Biochemist: The target is a resolvase/invertase-type recombinase catalytic domain protein from the Terrabacteria group, and the binder is an antibody Fv.

Target: MSDTTAEPPPLVFLYDRHPGLRARAILNLRLDGCQNWAAARHWEIAGRWVDLGDDALTDHRRPGFDELVTFMAEIPGDRTKICLVHHWERLTRHGDRADYQRRVREAGGYIATTAATPPAAPCLGAALSRGESCPCGCTP

Starting design: VH: EVQLEESGPELVKPGASVKISCKASGYTYTSLFLNWLRQKPGQGLEWIGWVFVRVSGYNEKFKDKATLTADTSSSIVYMHLSSLTSDDNAVYFCTRYKSRTYNFYWGEGTLLTVSS VL: DILMTQTPLSLPVSLGDQASISCRSSQSFDPNILYGTFEWYLQKPGQSPTLLIYKASNLASGVPDRFSGSGSGTDFTLKISRVEAEDLGVYYCFQKYSGPYTFGAGTKLEVK

The predicted pose of the binder on its target:
Amino acid sequence: MSDTTAEPPPLVFLYDRHPGLRARAILNLRLDGCQNWAAARHWEIAGRWVDLGDDALTDHRRPGFDELVTFMAEIPGDRTKICLVHHWERLTRHGDRADYQRRVREAGGYIATTAATPPAAPCLGAALSRGESCPCGCTP
Amino acid sequence: EVQLEESGPELVKPGASVKISCKASGYTYTSLFLNWLRQKPGQGLEWIGWVFVRVSGYNEKFKDKATLTADTSSSIVYMHLSSLTSDDNAVYFCTRYKSRTYNFYWGEGTLLTVSS
Amino acid sequence: DILMTQTPLSLPVSLGDQASISCRSSQSFDPNILYGTFEWYLQKPGQSPTLLIYKASNLASGVPDRFSGSGSGTDFTLKISRVEAEDLGVYYCFQKYSGPYTFGAGTKLEVK
């Protein structure tokens, strides 16, 4: 019998950055956290991309992020693709978040964070008190 | 810049399996994303699937026929084809689709002949 | 699967003629898939295919401007304004909007 309801799990492209050139160990610990978070959801890990030093400090030159977007675009668009970071500051602290979202969207994916998203007030009060799924995706 | 070197031609019996290899140069481990296609004699091109490190995706037509794996330490990608029949006679290409240039880079192809 | 139907399958021409090749997809491509592309390739005998047109109408680097592409939705056309001997071979349309990625069956451009 064909299982026409089965979908492959999302593909996860892990990203982080650090201004220190010798910060690989710190990045690996944070990326391990993101990887475990995705594994708990049965998502597949496509790989890890990082930017170090000067490459981490500006929004104009991010060769690691650029490579992530390039490979994401090469995978078929009917596969769910996720750029996963711990917090938005892993992409940019002061820059244009919408530009990063656009570039990932153009590659056929979206950006997600492992940091808890605060639920909207209607979502939190009504859904949690009734034991229902929050319509804004705010499950733990 | 990217160079793809495929293993040589294969002559096999029906029902056998074969493993075709593709060695990439000009790549790093994190960039080893390859596709496999085939072209039957006198026919067009069919996309088989892709492999990236430890993940892969398949054209549904080939999911029970082909298995794609990568050896990142050697920069070699493998395609294992099982339960071969004469319908599998083709040239098999490993390819790299570069999205920035919208272009496939091609290996020379591996001729597979399944003959009783 | 998206079926790509090319017409004609064989196109005999005299050198210097204009040539026109059509490709029809079985489904309209979703304009919201921003990373997708429709492409034209030329495969010369004994060679791997080479890119001519990407995103339906953009010439690839190094491709002469006698080639042009047009179309949207389900109907796409490749035109060659003056066929030269180096243009002979098999032309394929290709879609990268939905897996599995699919090619047309090919159009053989050959001298009459």

How does it sit?

Structural biologist: All structures and effects here are computed predictions, and real binding may differ. Numbering runs sequentially along each chain. Heavy-chain Phe33, Trp50, Phe52 and Val55 cover a largely hydrophobic target patch that includes Leu11, Trp49, Phe71 and Ile75. Heavy-chain Arg96 forms a salt bridge with target Glu74, while light-chain Leu34 and Tyr35 rest against target Glu106.

Biochemist: What about heavy-chain Ser31 to Leu with light-chain Gly99 to His?

Structural biologist: Ser31 lies against target Phe71, and Gly99 grazes target Pro76 and Asp78. The calculation disfavors this variant and gives no reliable binding mode. Added bulk at either site could be responsible.

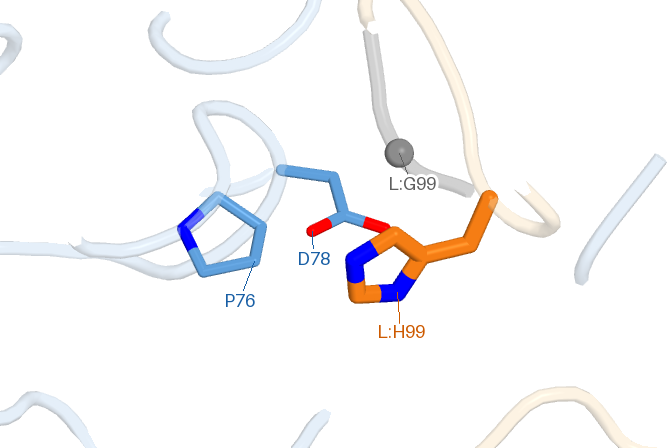
Light-chain Gly99 to His near target Pro76 and Asp78, with the old side chain gray, the new one orange and target residues blue. Here and below, any dashes link polar atoms that lie close in one sampled model; the text counts only contacts that most of the models share.

Biochemist: And heavy-chain Ser31 to Thr and Ser99 to Ala, with light-chain Gly99 to Leu?

Structural biologist: Besides the contacts just described, heavy-chain Ser99 hydrogen-bonds through its backbone to target Glu74. Predicted affinity is lower, and the placement is uncertain. Alanine retains that backbone group, so simple removal of the bonding atoms cannot explain it.

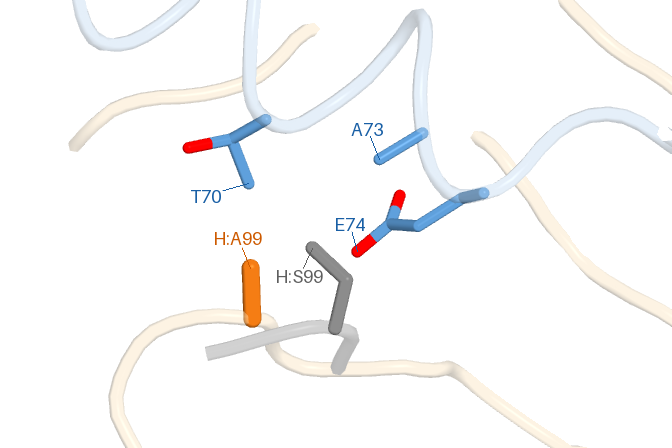
Heavy-chain Ser99 to Ala, overlaid on the earlier pose near target Thr70, Ala73 and Glu74.

Biochemist: Heavy-chain Phe52 to Pro and Ser56 to Ala, plus light-chain Gly99 to Tyr?

Structural biologist: Phe52 contacts target Ala46, Trp49 and Phe71, Ser56 skims target Arg79, and Gly99 borders target Pro76. The predicted effect is negative, with no trustworthy complex. Losing an aromatic ring from the hydrophobic patch is a plausible cause, though not an isolated one.

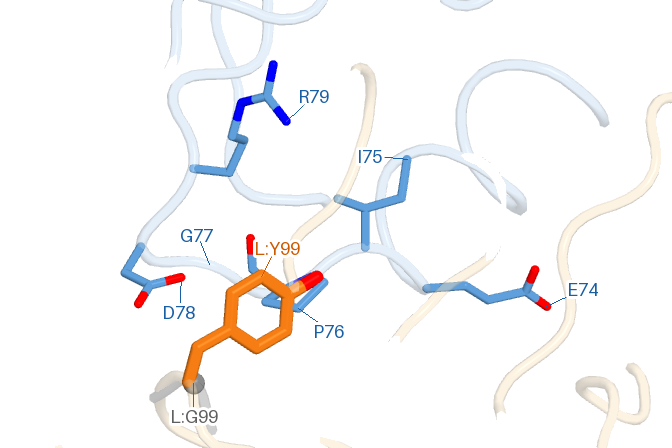
Light-chain Gly99 to Tyr, overlaid on the earlier pose beside target Glu74 through Arg79.

Biochemist: Light-chain Leu34 to Gln alone?

Structural biologist: The leucine leans on target Glu106. The mutation is predicted to be deleterious, leaving the binding mode unresolved. Glutamate has a nonpolar stem, which may suit leucine better than a polar amide.

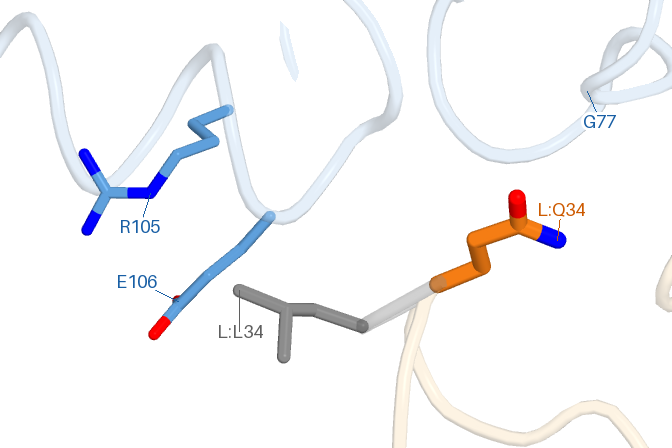
Light-chain Leu34 to Gln, overlaid on the earlier pose near target Gly77, Arg105 and Glu106.

Biochemist: Heavy-chain Ser99 to Asn, with light-chain Leu34 to Glu and Gly99 to Asp?

Structural biologist: Those residues meet target Glu74, Glu106 and the Pro76 loop, respectively. This variant is disfavored by the calculation, with no dependable pose. The new acids might be repelled by target Glu106 and Asp78. The starting design remains the working design.

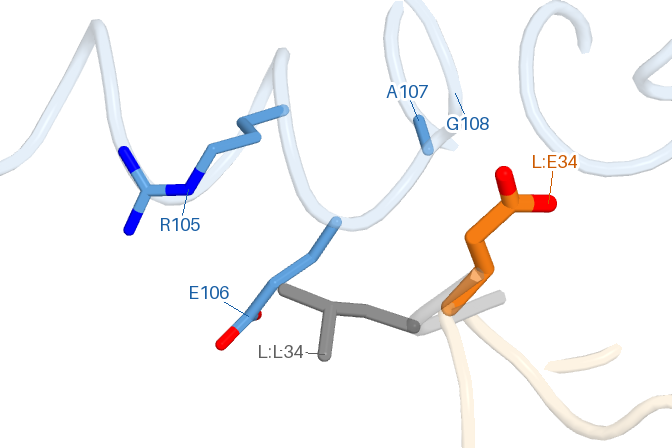
Light-chain Leu34 to Glu, overlaid on the earlier pose beside target Arg105 through Gly108.

Biochemist: Light-chain Ile33 to Val?

Structural biologist: Ile33 has no consistent contact with the target. Predicted affinity is higher, and this becomes the working design. Valine only brushes target Glu106, too little to explain the gain, though a smaller side chain may help the loop settle.

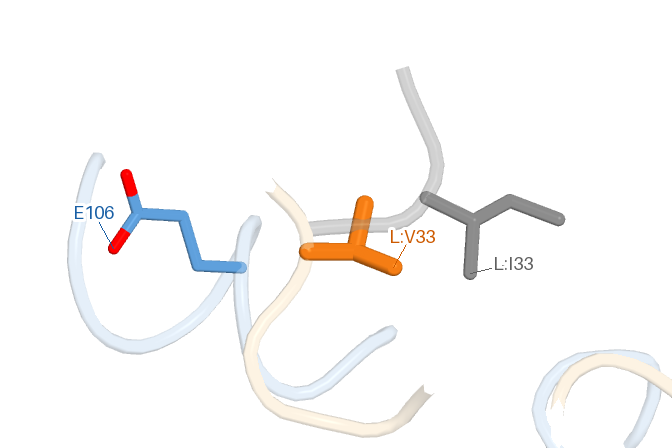
Light-chain Ile33 to Val near target Glu106, with the old binder overlaid on the new pose.

Biochemist: Heavy-chain Ser31 to Pro?

Structural biologist: The serine now just grazes target Phe71. The predicted effect is negative, and the antibody has no well-defined placement. Proline removes a backbone NH and restricts the loop, either of which could matter.

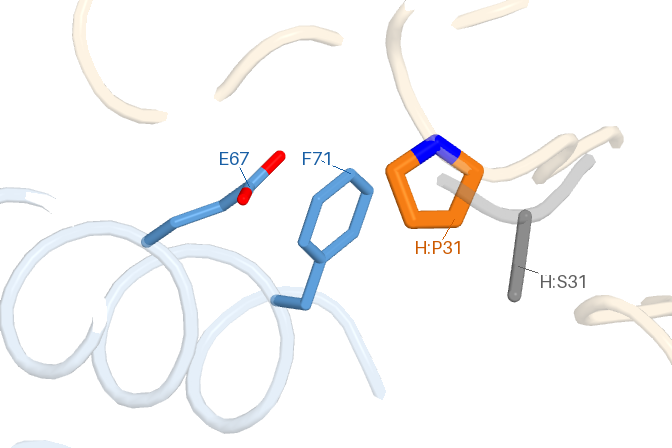
Heavy-chain Ser31 to Pro near target Glu67 and Phe71.

Biochemist: Heavy-chain Tyr97 to Pro, with light-chain Lys96 to Arg and Tyr97 to Arg?

Structural biologist: The heavy-chain tyrosine skims target Glu74, and the light-chain one skims target Gly77. Lys96 lies against target Glu74 and hydrogen-bonds to the backbone of target Ala73. The calculation strongly favors this variant, so all three mutations enter the working design.

Pro97 nestles against target Phe71 and Glu74, and light-chain Arg96 forms a salt bridge with Glu74, while Arg97 remains peripheral. Heavy-chain Arg96 gains a salt bridge to target Glu67, and heavy-chain Ser31 and Phe52 reach target Trp49 and Phe13, respectively. Light-chain Leu34 loses a backbone hydrogen bond to target Glu106. Closer packing and charge pairing probably contribute, but no single mutation can be credited.

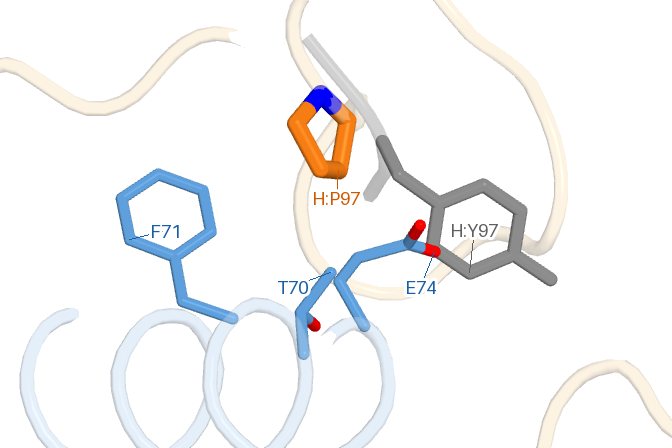
Heavy-chain Tyr97 to Pro near target Thr70, Phe71 and Glu74, with the old binder overlaid on the new pose.

Biochemist: Heavy-chain Ser31 to Thr, Asn35 to Thr and Trp50 to Tyr?

Structural biologist: Ser31 touches target Trp49 and bonds through its backbone to target Glu67. Asn35 brushes target Glu74, and Trp50 covers target Leu11 and Ile75. The combination is predicted to be neutral and is not kept.

Thr31 trades the Glu67 bond for one to the backbone of target Arg48, and Thr35 has no stable contact. Tyr50 gives up Leu11 but adds target Pro76 and a hydrogen bond to target Arg79. Light-chain Tyr35 loses its packing against target Glu106. Gains and losses seem to cancel.

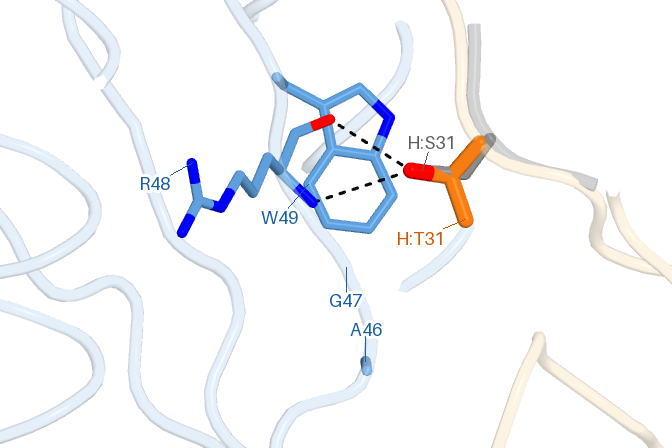
Heavy-chain Ser31 to Thr beside target Ala46 through Trp49.

Biochemist: Heavy-chain Ser99 to Lys with light-chain Gly99 to Asp?

Structural biologist: Ser99 now hydrogen-bonds to the backbone of target Glu67, and Gly99 is in slight contact with target Pro76. Predicted affinity is lower. Lysine lies along target Asp66 and Glu67 without forming a salt bridge, and aspartate presses against Pro76. Light-chain Arg97 gains a backbone bond to target Gly77, but heavy-chain Arg96 loses its Glu67 bridge, heavy-chain Trp47 leaves Pro76, and light-chain Tyr101 stops packing against target Glu74. The new contacts apparently cost more than they bring.

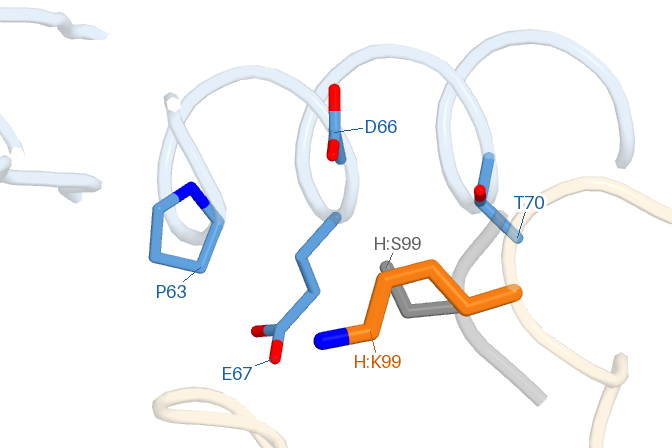
Heavy-chain Ser99 to Lys near target Pro63, Asp66, Glu67 and Thr70.

Biochemist: Heavy-chain Pro97 to Gly and Ser99 to Lys, with light-chain Tyr101 to Pro?

Structural biologist: Pro97 sits against target Phe71 and Glu74, and Ser99 bonds to target Glu67. Tyr101 contacts target Glu74 and Pro76 and hydrogen-bonds to the Glu74 backbone. The predicted effect is strongly negative, and the antibody shifts. Gly97 scarcely reaches Glu74, Lys99 has no lasting contact, and Pro101 keeps only Pro76. Despite some new contacts elsewhere, the Glu67 salt bridge and packing against target Trp49 and Phe13 disappear. Stripping support from around Glu74 probably unseats the interface.

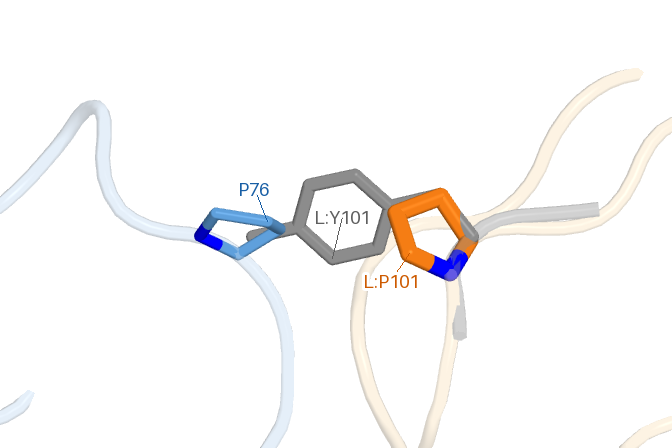
Light-chain Tyr101 to Pro near target Pro76, with the old binder overlaid on the new pose.

Biochemist: Heavy-chain Ser31 to Asn with light-chain Ser98 to Val?

Structural biologist: Ser31 meets target Trp49 and Glu67, while Ser98 has no steady partner on the target. The pair is predicted to be beneficial and joins the working design. Asn31 keeps both contacts and adds a hydrogen bond to the backbone of target Arg48, whereas Thr31 had the Arg48 bond without the Glu67 one. Holding both may help, though Val98, still out of contact, could contribute indirectly.

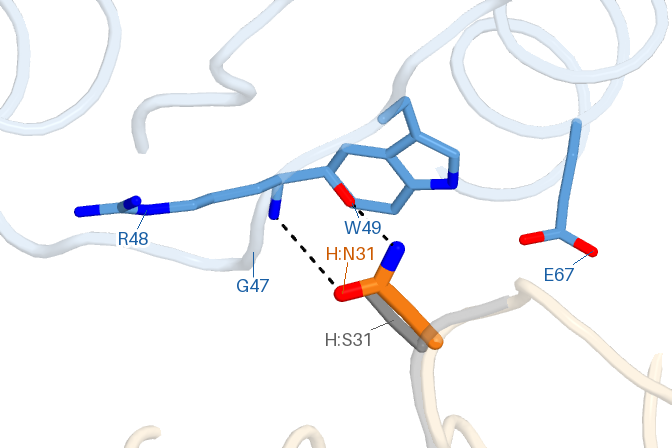
Heavy-chain Ser31 to Asn near target Gly47, Arg48, Trp49 and Glu67.

Biochemist: Heavy-chain Asn103 to Phe, with light-chain Val98 back to Ser?

Structural biologist: Neither residue consistently touches the target. Predicted affinity is much lower. The replacements make no steady contact either, but the pose moves. Heavy-chain Thr28 and Tyr29 reach target Arg24 and Asn28, while heavy-chain Thr30 and Asn31 lose contacts with target Glu67, and heavy-chain Phe33 leaves target Ile75. An indirect effect on loop shape seems likely, from either mutation or both.

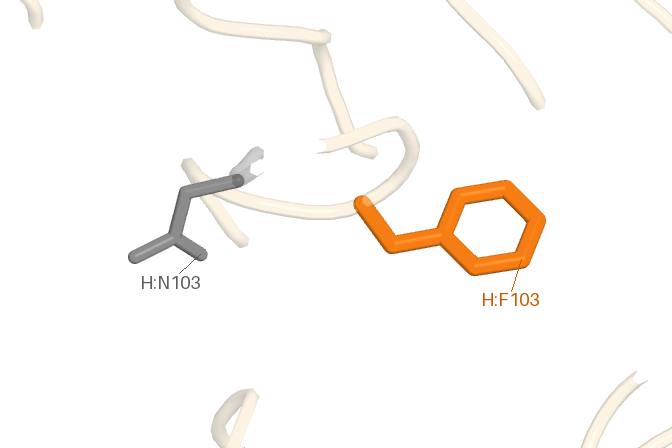
Heavy-chain Asn103 to Phe, with the old binder overlaid on the new pose and no target residue close enough to draw.

Biochemist: Heavy-chain Asn31 to Trp and Val55 to Trp, with light-chain Tyr101 to Arg?

Structural biologist: Asn31 engages target Arg48, Trp49 and Glu67, Val55 touches target Leu11 and Glu44, and Tyr101 holds target Glu74 and Pro76. The calculation strongly disfavors the variant and offers no credible complex. Two tryptophans may overfill sites that fit smaller residues, and the tyrosine ring is gone too.

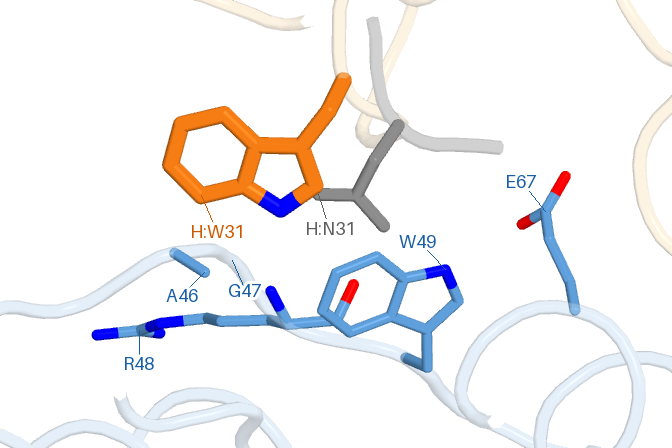
Heavy-chain Asn31 to Trp near target Ala46 through Trp49 and Glu67.

Biochemist: Heavy-chain Phe33 to Trp and Pro97 to Thr, with light-chain Arg96 to Tyr?

Structural biologist: All three contact target Glu74, the arginine through a salt bridge. Phe33 and Pro97 also meet target Phe71, and Phe33 reaches target Ile75. This is predicted to be highly deleterious, with no reliable pose. Removing the charge partner while reshaping the neighboring packing could account for it.

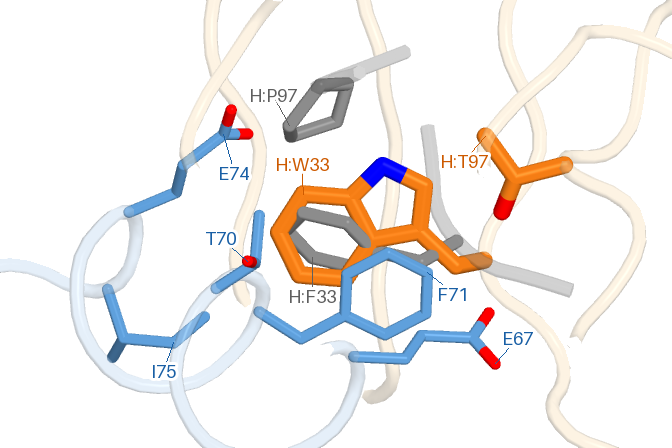
Heavy-chain Phe33 to Trp and Pro97 to Thr near target Glu67, Thr70, Phe71, Glu74 and Ile75.

Biochemist: Which design comes out best overall?

Structural biologist: The one carrying heavy-chain Asn31 and Pro97 with light-chain Val33, Arg96, Arg97 and Val98. Its predicted affinity is much higher than the starting design's, and its interface is modelled with confidence.

Final design: VH: EVQLEESGPELVKPGASVKISCKASGYTYTNLFLNWLRQKPGQGLEWIGWVFVRVSGYNEKFKDKATLTADTSSSIVYMHLSSLTSDDNAVYFCTRPKSRTYNFYWGEGTLLTVSS VL: DILMTQTPLSLPVSLGDQASISCRSSQSFDPNVLYGTFEWYLQKPGQSPTLLIYKASNLASGVPDRFSGSGSGTDFTLKISRVEAEDLGVYYCFQRRVGPYTFGAGTKLEVK

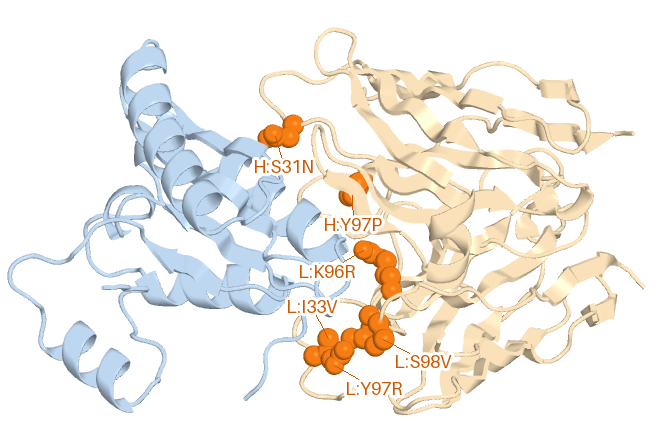
The final complex, with the target pale blue, the binder pale orange and side chains that differ from the start as orange spheres.

Biochemist: So what does this target want from a binder?

Structural biologist: The predictions favor nonpolar cover for its hydrophobic patch. Heavy-chain Phe33, Trp50 and Phe52 supply aromatic rings, and heavy-chain Val55 and Pro97 add compact packing. Heavy-chain Trp47 and light-chain Tyr101 rest against target Pro76.

The target's acidic helix pairs with arginines: Asp66 with heavy-chain Arg100, Glu67 with heavy-chain Arg96, and Glu74 with light-chain Arg96. Heavy-chain position 31 suits a small polar residue able to hydrogen-bond, and light-chain Leu34 and Tyr35 provide packing around target Glu106.

The predictions argue against proline at heavy-chain 31 and glutamine at light-chain 34. More tentatively, since these mutations came in groups, they disfavor bulk at heavy-chain 31 and 55, replacing light-chain Gly99, and removing the partners of target Glu74. Positive charge alone seems insufficient, as both variants with lysine at heavy-chain 99 have lower predicted affinity.